The target is RNA-binding protein AU-1/Ribonuclease E/G domain-containing protein, from Spermatophyta.

Target sequence, possibly a single domain: MFGQGTSQEKAILDVNLEAAKQIARELRLRDIGGIIVVDFIDMTDDSNKRLIYEEMKKAVEKDRSTVGVSELSKLGLMEITRKRVMCY

Starting nanobody binder, numbered sequentially rather than by an antibody scheme: QVQLVESGGGLVQPGGSLRLSCAASGFTVGNYLMGWFRQDPGKEREFVAALIGPRGVTAYADSVKGRFTISRDNAKNTLYLQMNNPKPEDTAVYYCARSDLSFIVFDADLYDYWGQGTQVTVSS

Predicted structure:
């Protein structure tokens, strides 16, 4: 009777997990600093929102800079703060 | 050819209101990260607000939250900044900008296209 979400919900989760990895890489490679706001595809399951947060936290651990990551809001928004490594 | 043209600036009294417009051509505003920045002479551009994506996700600088609202009209291909309850410290040249990034960034250096700006002066 109960299952977790539909195959569509799982597909959305997979897209958001990959987006977290790609965004973390882009922040590092381009040395993006300041405040960043990411709009993940909306999900209804709070455990899936937690998985995206944990994935982003893991993805930014290899960053040499100080990176702060918020939990997803009800609207699926994540705020990231990053200090640039390179100064000119 | 991408163009951004700001308008609607002028003199406003504290506690009043003013709406800035940014007419876009050469692209569809709803498909891009759009932002408003402001600049005092001799200073770097300061982030004010941004809007991205079909859901119209927004972010605001802390200094303007609750007072300014970013919006767009896709039929007119125009971005707006509604400035309510402006303060003297909001006096600046306001710029409209576009970025190709798929997430909101506050750093002006990450925006690729800029308008010429419109002056807003809040009387003391």
């Amino acid at each position: 009777m109960f299952g977790q979400g539909t195959s569509q919900e799982k597909a959305i989760l997979d897209v958001n997990l990959e987006a977290a990895k790609q965004i973390a890489r882009e922040l590092r490679l381009r040395d993006i600093g300041g405040i960043i706001v990411v709009d993940f595809i909306d999900m209804t399951d709070d455990s899936n929102k937690r998985l995206i947060y944990e994935e982003m936290k893991k993805a930014v651990e290899k960053d040499r800079s100080t990176v702060g990551v918020s939990e997803l809001s009800k609207l699926g928004l994540m705020e990231i703060t990053r200090k640039r490594v390179m100064c000119y | 050819q991408v163009q951004l043209v700001e308008s609607g600036g002028g003199l406003v009294q504290p506690g009043g209101s003013l709406r800035l417009s940014c007419a876009a051509s050469g692209f569809t505003v709803g498909n891009y990260l759009m932002g408003w920045f402001r600049q005092d002479p001799g200073k770097e551009r300061e982030f004010v607000a941004a809007l991205i994506g079909p859901r119209g996700v927004t972010a605001y600088a802390d200094s303007v939250k609750g007072r300014f609202t970013i919006s767009r009209d896709n039929a007119k291909n125009t971005l707006y900044l509604q400035m309510n309850n402006p303060k003297p410290e909001d006096t600046a040249v306001y710029y409209c900008a576009r970025s190709d990034l798929s997430f909101i960034v506050f750093d002006a250096d990450l925006y690729d296209y800029w308008g010429q700006g419109t002056q807003v002066t809040v009387s003391s």

All structures and outcomes here are computed rather than measured, so read every effect on binding as a prediction.

Problem: What does I52L do in the binder's CDR2 loop?

Solution: It is predicted to be helpful. I52 has no steady contact with the target, while leucine grazes target D39. Binder R55 now rests against D39 too, though it loses its hydrogen bond to the backbone of target L75. The gain may come from this rearrangement. I52L enters the parent sequence, the best design so far.

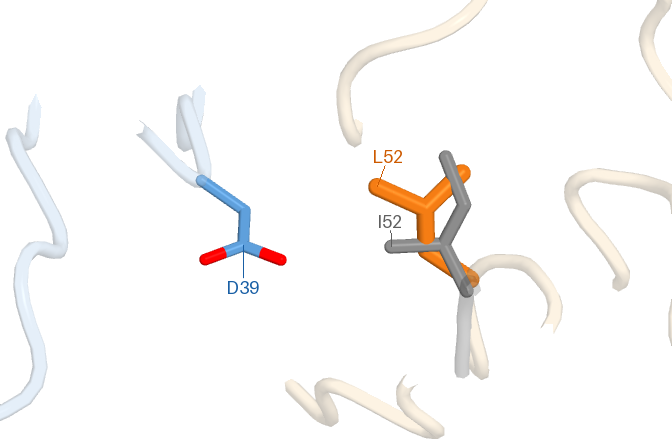
I52L beside target D39, with the old side chain in gray, the new one in orange and target residues in blue. Dashes in these pictures mark polar contacts in a single prediction; the text counts only contacts that most of the models share.

Problem: How does R55Y, also in CDR2, fare?

Solution: It scores far below the parent sequence. Arginine lies against target D39 and forms salt bridges with D39 and D42. Tyrosine has no positive charge to offer these acids, and the variant cannot be placed reliably on the target.

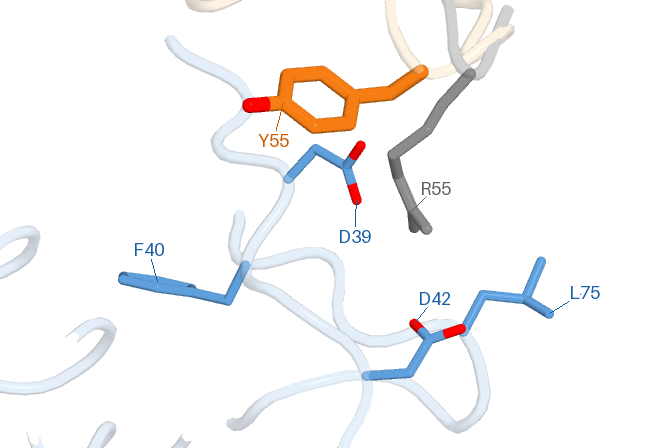
R55Y laid onto the parent's pose, with target D39, F40, D42 and L75.

Problem: What happens with L52R?

Solution: The replacement is predicted to be harmless, with no real gain. Despite its charge, the new arginine finds no stable partner in target D39, and binder R55 stops packing there. Leucine stays.

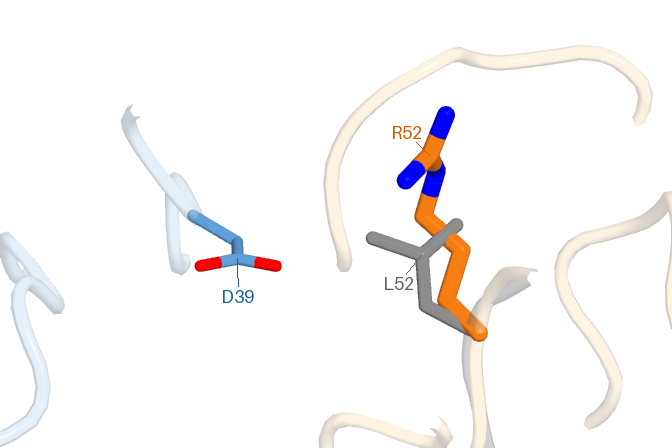
L52R near target D39.

Problem: In the binder's CDR3 loop, what is the effect of F103L?

Solution: It is predicted to be very harmful. Phenylalanine reaches target I23, E26, L27, I32, I36 and V38, a mostly hydrophobic patch spanning helix, loop and strand. Leucine keeps only I23 and I36, and binder R55 also loses its packing on target D39. The smaller side chain probably leaves the patch underfilled.

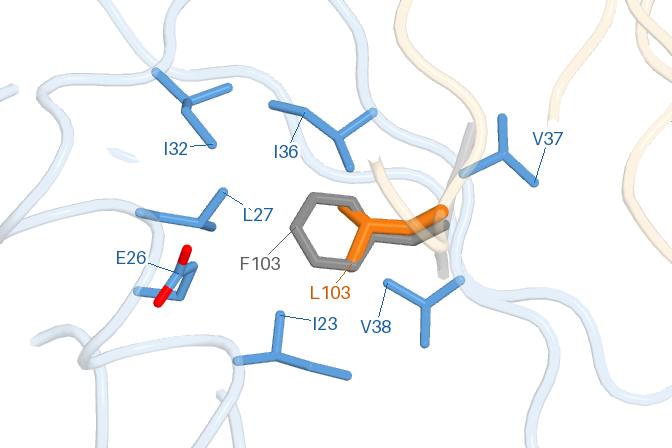
F103L among target I23, E26, L27, I32, I36 and V38.

Problem: Further along CDR3, how does F106V compare?

Solution: It scores about level with the parent sequence. F106 packs against target I35 and shares a backbone hydrogen bond with it. Valine gives up both and touches target G34, while binder D107 gains a salt bridge with target R84. These changes may cancel out, and F106 stays.

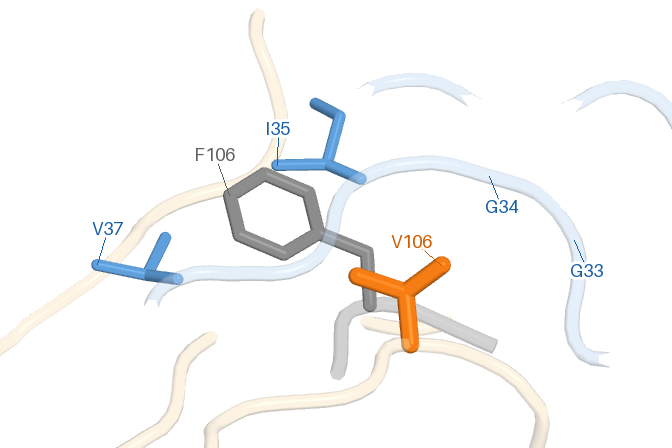
F106V with target G33, G34, I35 and V37.

Problem: Back in CDR2, what does L52Y do?

Solution: This variant scores below the parent sequence. Tyrosine loses leucine's light touch on target D39. Binder R55 trades its packing on D39 for its earlier hydrogen bond to target L75. Arginine at 52 loses the same D39 contacts without penalty, so they do not fully explain the drop.

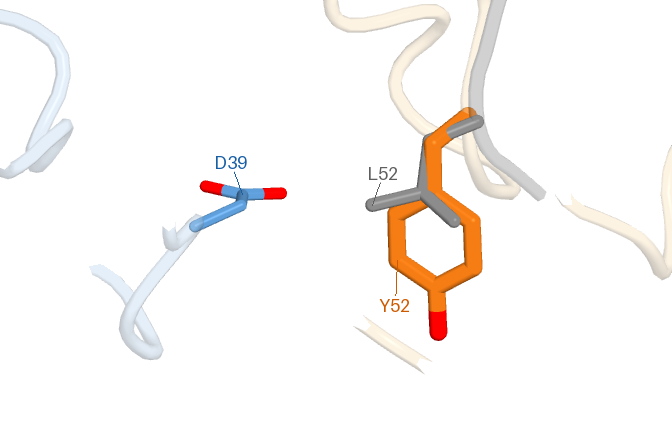
L52Y near target D39.

Problem: What comes of I104Q in CDR3?

Solution: The prediction is strongly harmful. I104 packs on target V37, and their backbones hydrogen-bond as neighboring strands do. With glutamine, no dependable pose emerges. A flexible polar side chain is likely a poor match for that hydrophobic neighbor.

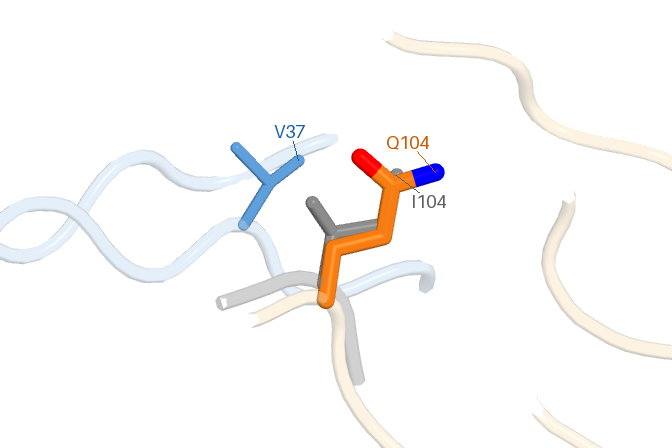
I104Q beside target V37.

Problem: How does the binder respond to F103Y?

Solution: This replacement is predicted to be helpful. The ring still meets target I23, E26, I32, I36 and V38, though no longer L27, and the added hydroxyl hydrogen-bonds to E26. Tyrosine seems to suit a greasy patch with an acidic rim. F103Y joins I52L in the parent sequence.

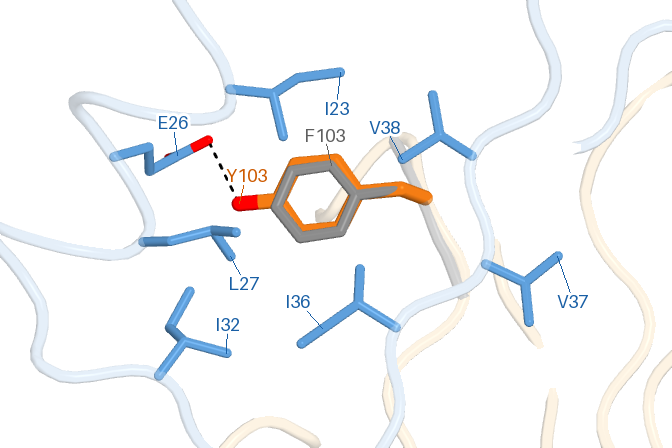
F103Y among target I23, E26, L27, I32, I36 and V38.

Problem: What is the effect of V105W in CDR3?

Solution: The variant scores far below the parent sequence. Valine sits against target I36, between binder residues that pair with the target's backbone. Tryptophan leaves the binding pose uncertain, perhaps because its large ring system has no room there.

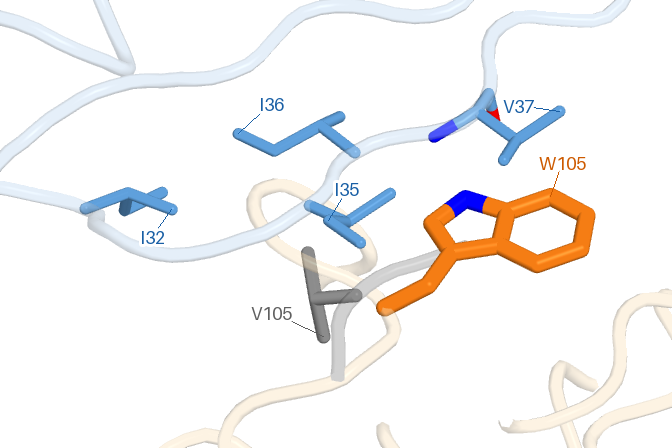
V105W laid onto the parent's pose, with target I32, I35, I36 and V37.

Problem: What does R55A do?

Solution: Alanine is predicted to be harmful. It only brushes target D39, and the salt bridges to D39 and D42 disappear. Together with R55Y, this suggests that the charge matters, although alanine costs less than the bulky tyrosine.

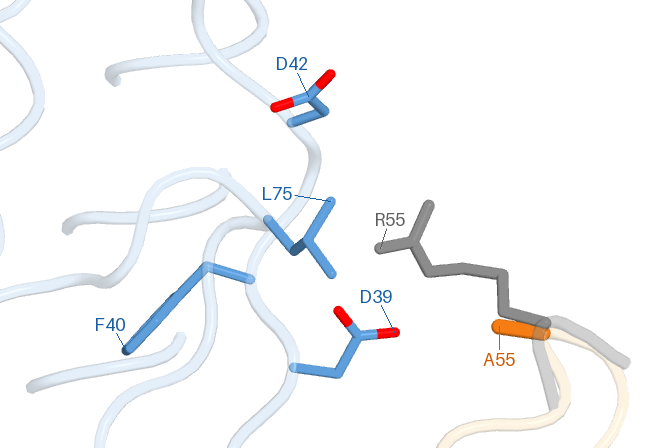
R55A with target D39, F40, D42 and L75.

Problem: Late in CDR3, how does L110E fare?

Solution: It scores above the parent sequence. Leucine simply packs on target I32. Glutamate keeps that contact and adds a salt bridge to R30 on the target helix, a plausible source of the gain. Binder V105 picks up target I32 as Y103 lets go of it, and binder D107 hydrogen-bonds to the backbone of target G33. The parent sequence becomes I52L/F103Y/L110E.

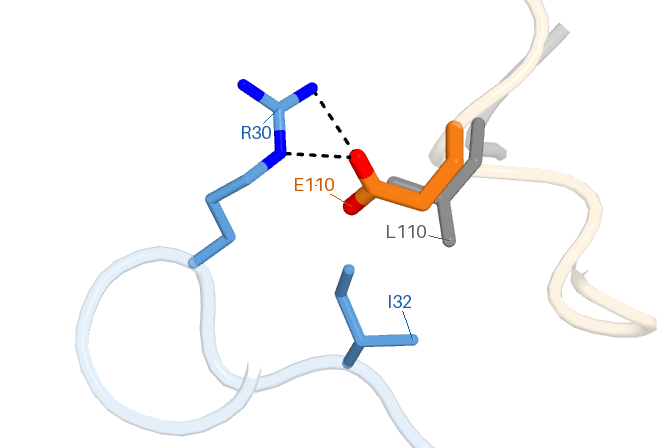
L110E with target R30 and I32.

Problem: What happens with F106H?

Solution: Histidine is predicted to be very harmful. Where phenylalanine packs and pairs with target I35, this variant yields no trustworthy pose. A more polar ring may sit badly against isoleucine.

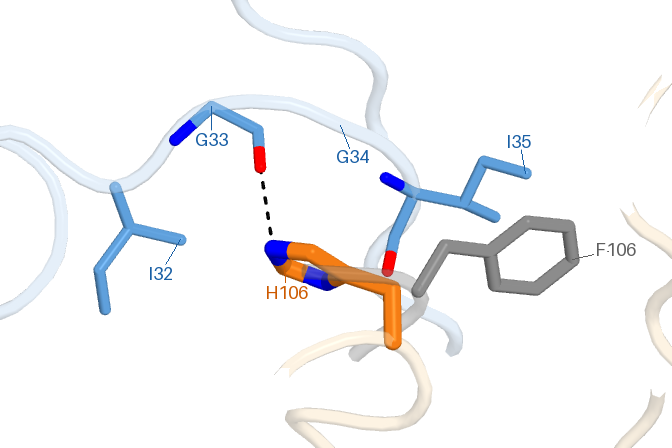
F106H with target I32, G33, G34 and I35.

Problem: How does V105F compare?

Solution: It scores far below the parent sequence. V105 now nestles against target I32 and I36, whereas the phenylalanine variant has no reliable placement. As with tryptophan, crowding is the likely cause.

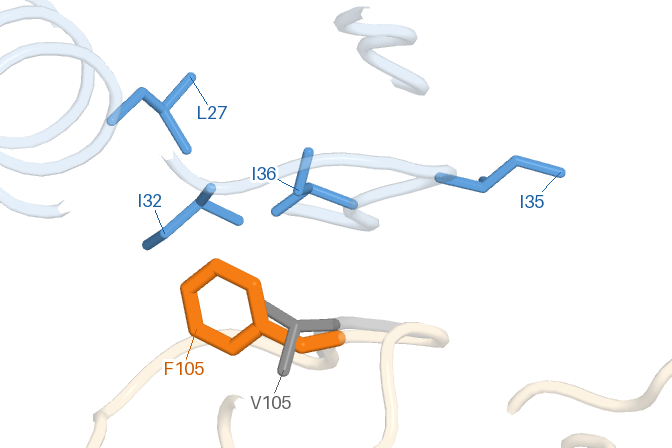
V105F with target L27, I32, I35 and I36.

Problem: What is the result of F106L?

Solution: The replacement is predicted to be harmful. Leucine still packs on target I35, but the backbone hydrogen bond is gone, as is the bond from binder D107 to target G33. Valine also lost the I35 bond, but in an earlier parent and with a new salt bridge that may have compensated.

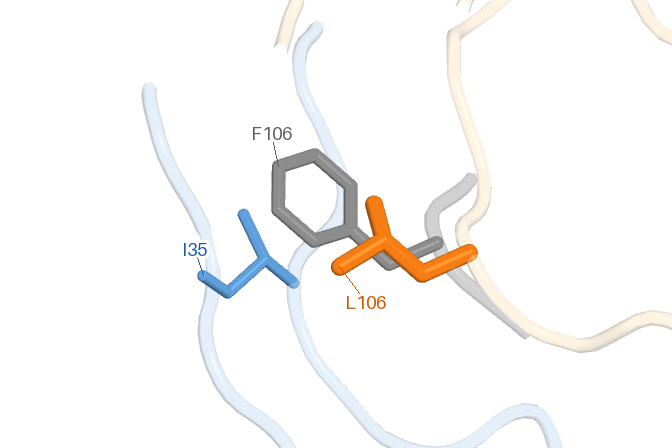
F106L beside target I35.

Problem: What does I104P do?

Solution: Proline scores far below the parent sequence, and no convincing pose is found. It lacks a backbone NH and restricts the chain's shape, either of which could disrupt isoleucine's pairing with target V37.

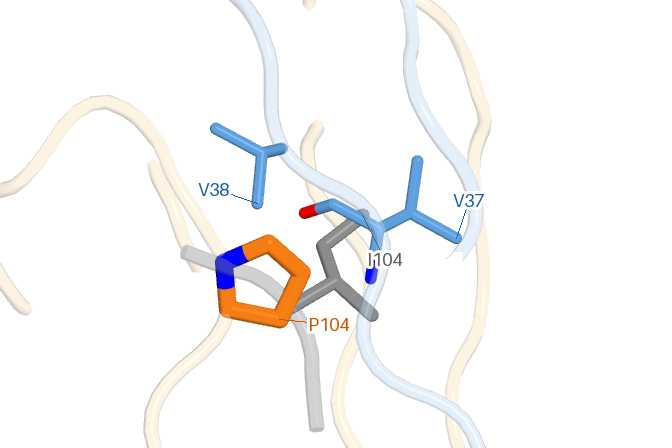
I104P with target V37 and V38.

Problem: How does I104V fare?

Solution: It is predicted to be harmless, scoring about the same. Valine preserves both the packing and the backbone hydrogen bond with target V37. Like isoleucine, it is hydrophobic and beta-branched, which suits a strand. The parent sequence keeps I104.

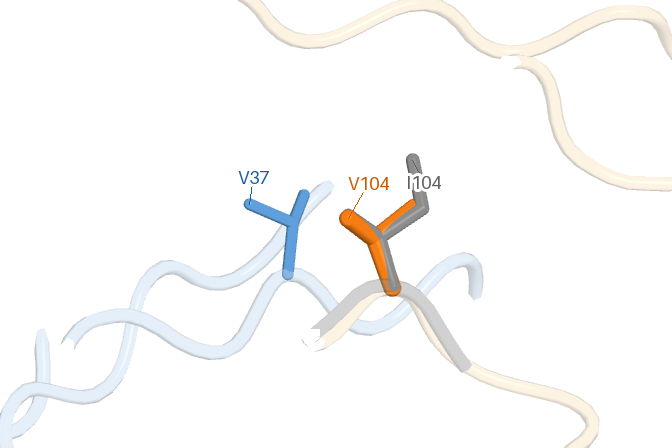
I104V beside target V37.

Problem: What is the effect of I104R?

Solution: Arginine is predicted to be very harmful. Isoleucine's fit against target V37 gives way to an uncertain pose. As with glutamine, a long polar side chain appears ill suited to this hydrophobic spot.

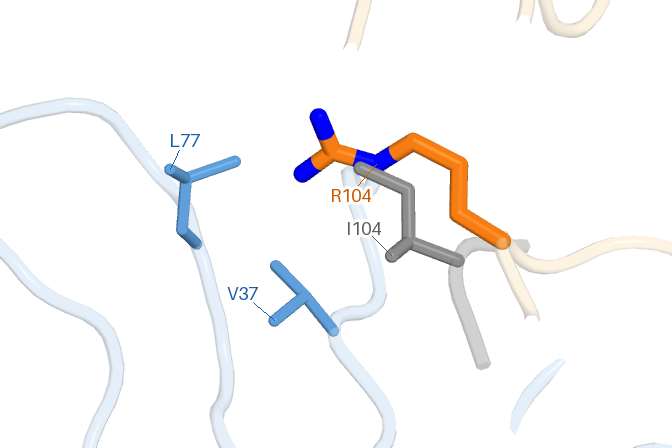
I104R with target V37 and L77.

The best design overall is I52L/F103Y/L110E, which scores far above the starting nanobody and has a confidently predicted interface.

Final sequence: QVQLVESGGGLVQPGGSLRLSCAASGFTVGNYLMGWFRQDPGKEREFVAALLGPRGVTAYADSVKGRFTISRDNAKNTLYLQMNNPKPEDTAVYYCARSDLSYIVFDADEYDYWGQGTQVTVSS

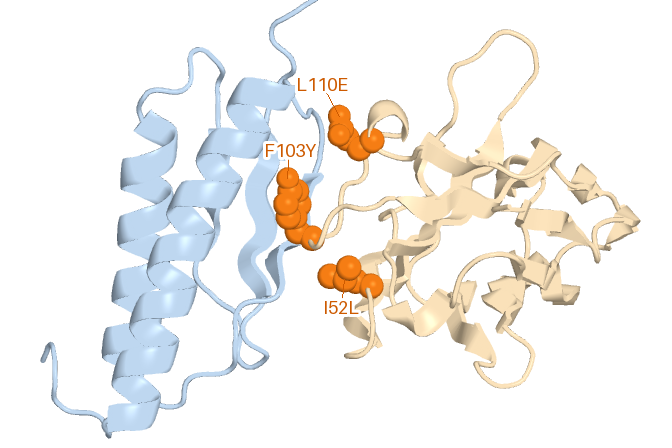
The whole final complex, with the target in pale blue, the binder in pale orange and side chains that differ from the start as orange spheres.

The predictions favor a binder whose CDR3 runs along the target's I35 to V37 strand, pairing backbones through positions 104 and 106. Position 103 wants an aromatic ring over target I23, I36 and V38, preferably tyrosine, which also bonds to E26. Isoleucine or valine suits 104, and the compact valine suits 105. Phenylalanine holds 106, though valine matched it in an earlier parent.

Around this core, the models favor complementary charges: binder R55 against target D39 and D42, and binder E110 against target R30. In the final model, binder D107 and D109 also pair with target R84, and binder V57 packs on target D39 and L77, though none of these positions was varied. At 52, leucine or arginine does better than isoleucine or tyrosine.

The predictions argue against removing the charge at 55, shrinking 103 to leucine, placing proline or long polar residues at 104, crowding 105 with an aromatic ring, and using histidine or leucine at 106.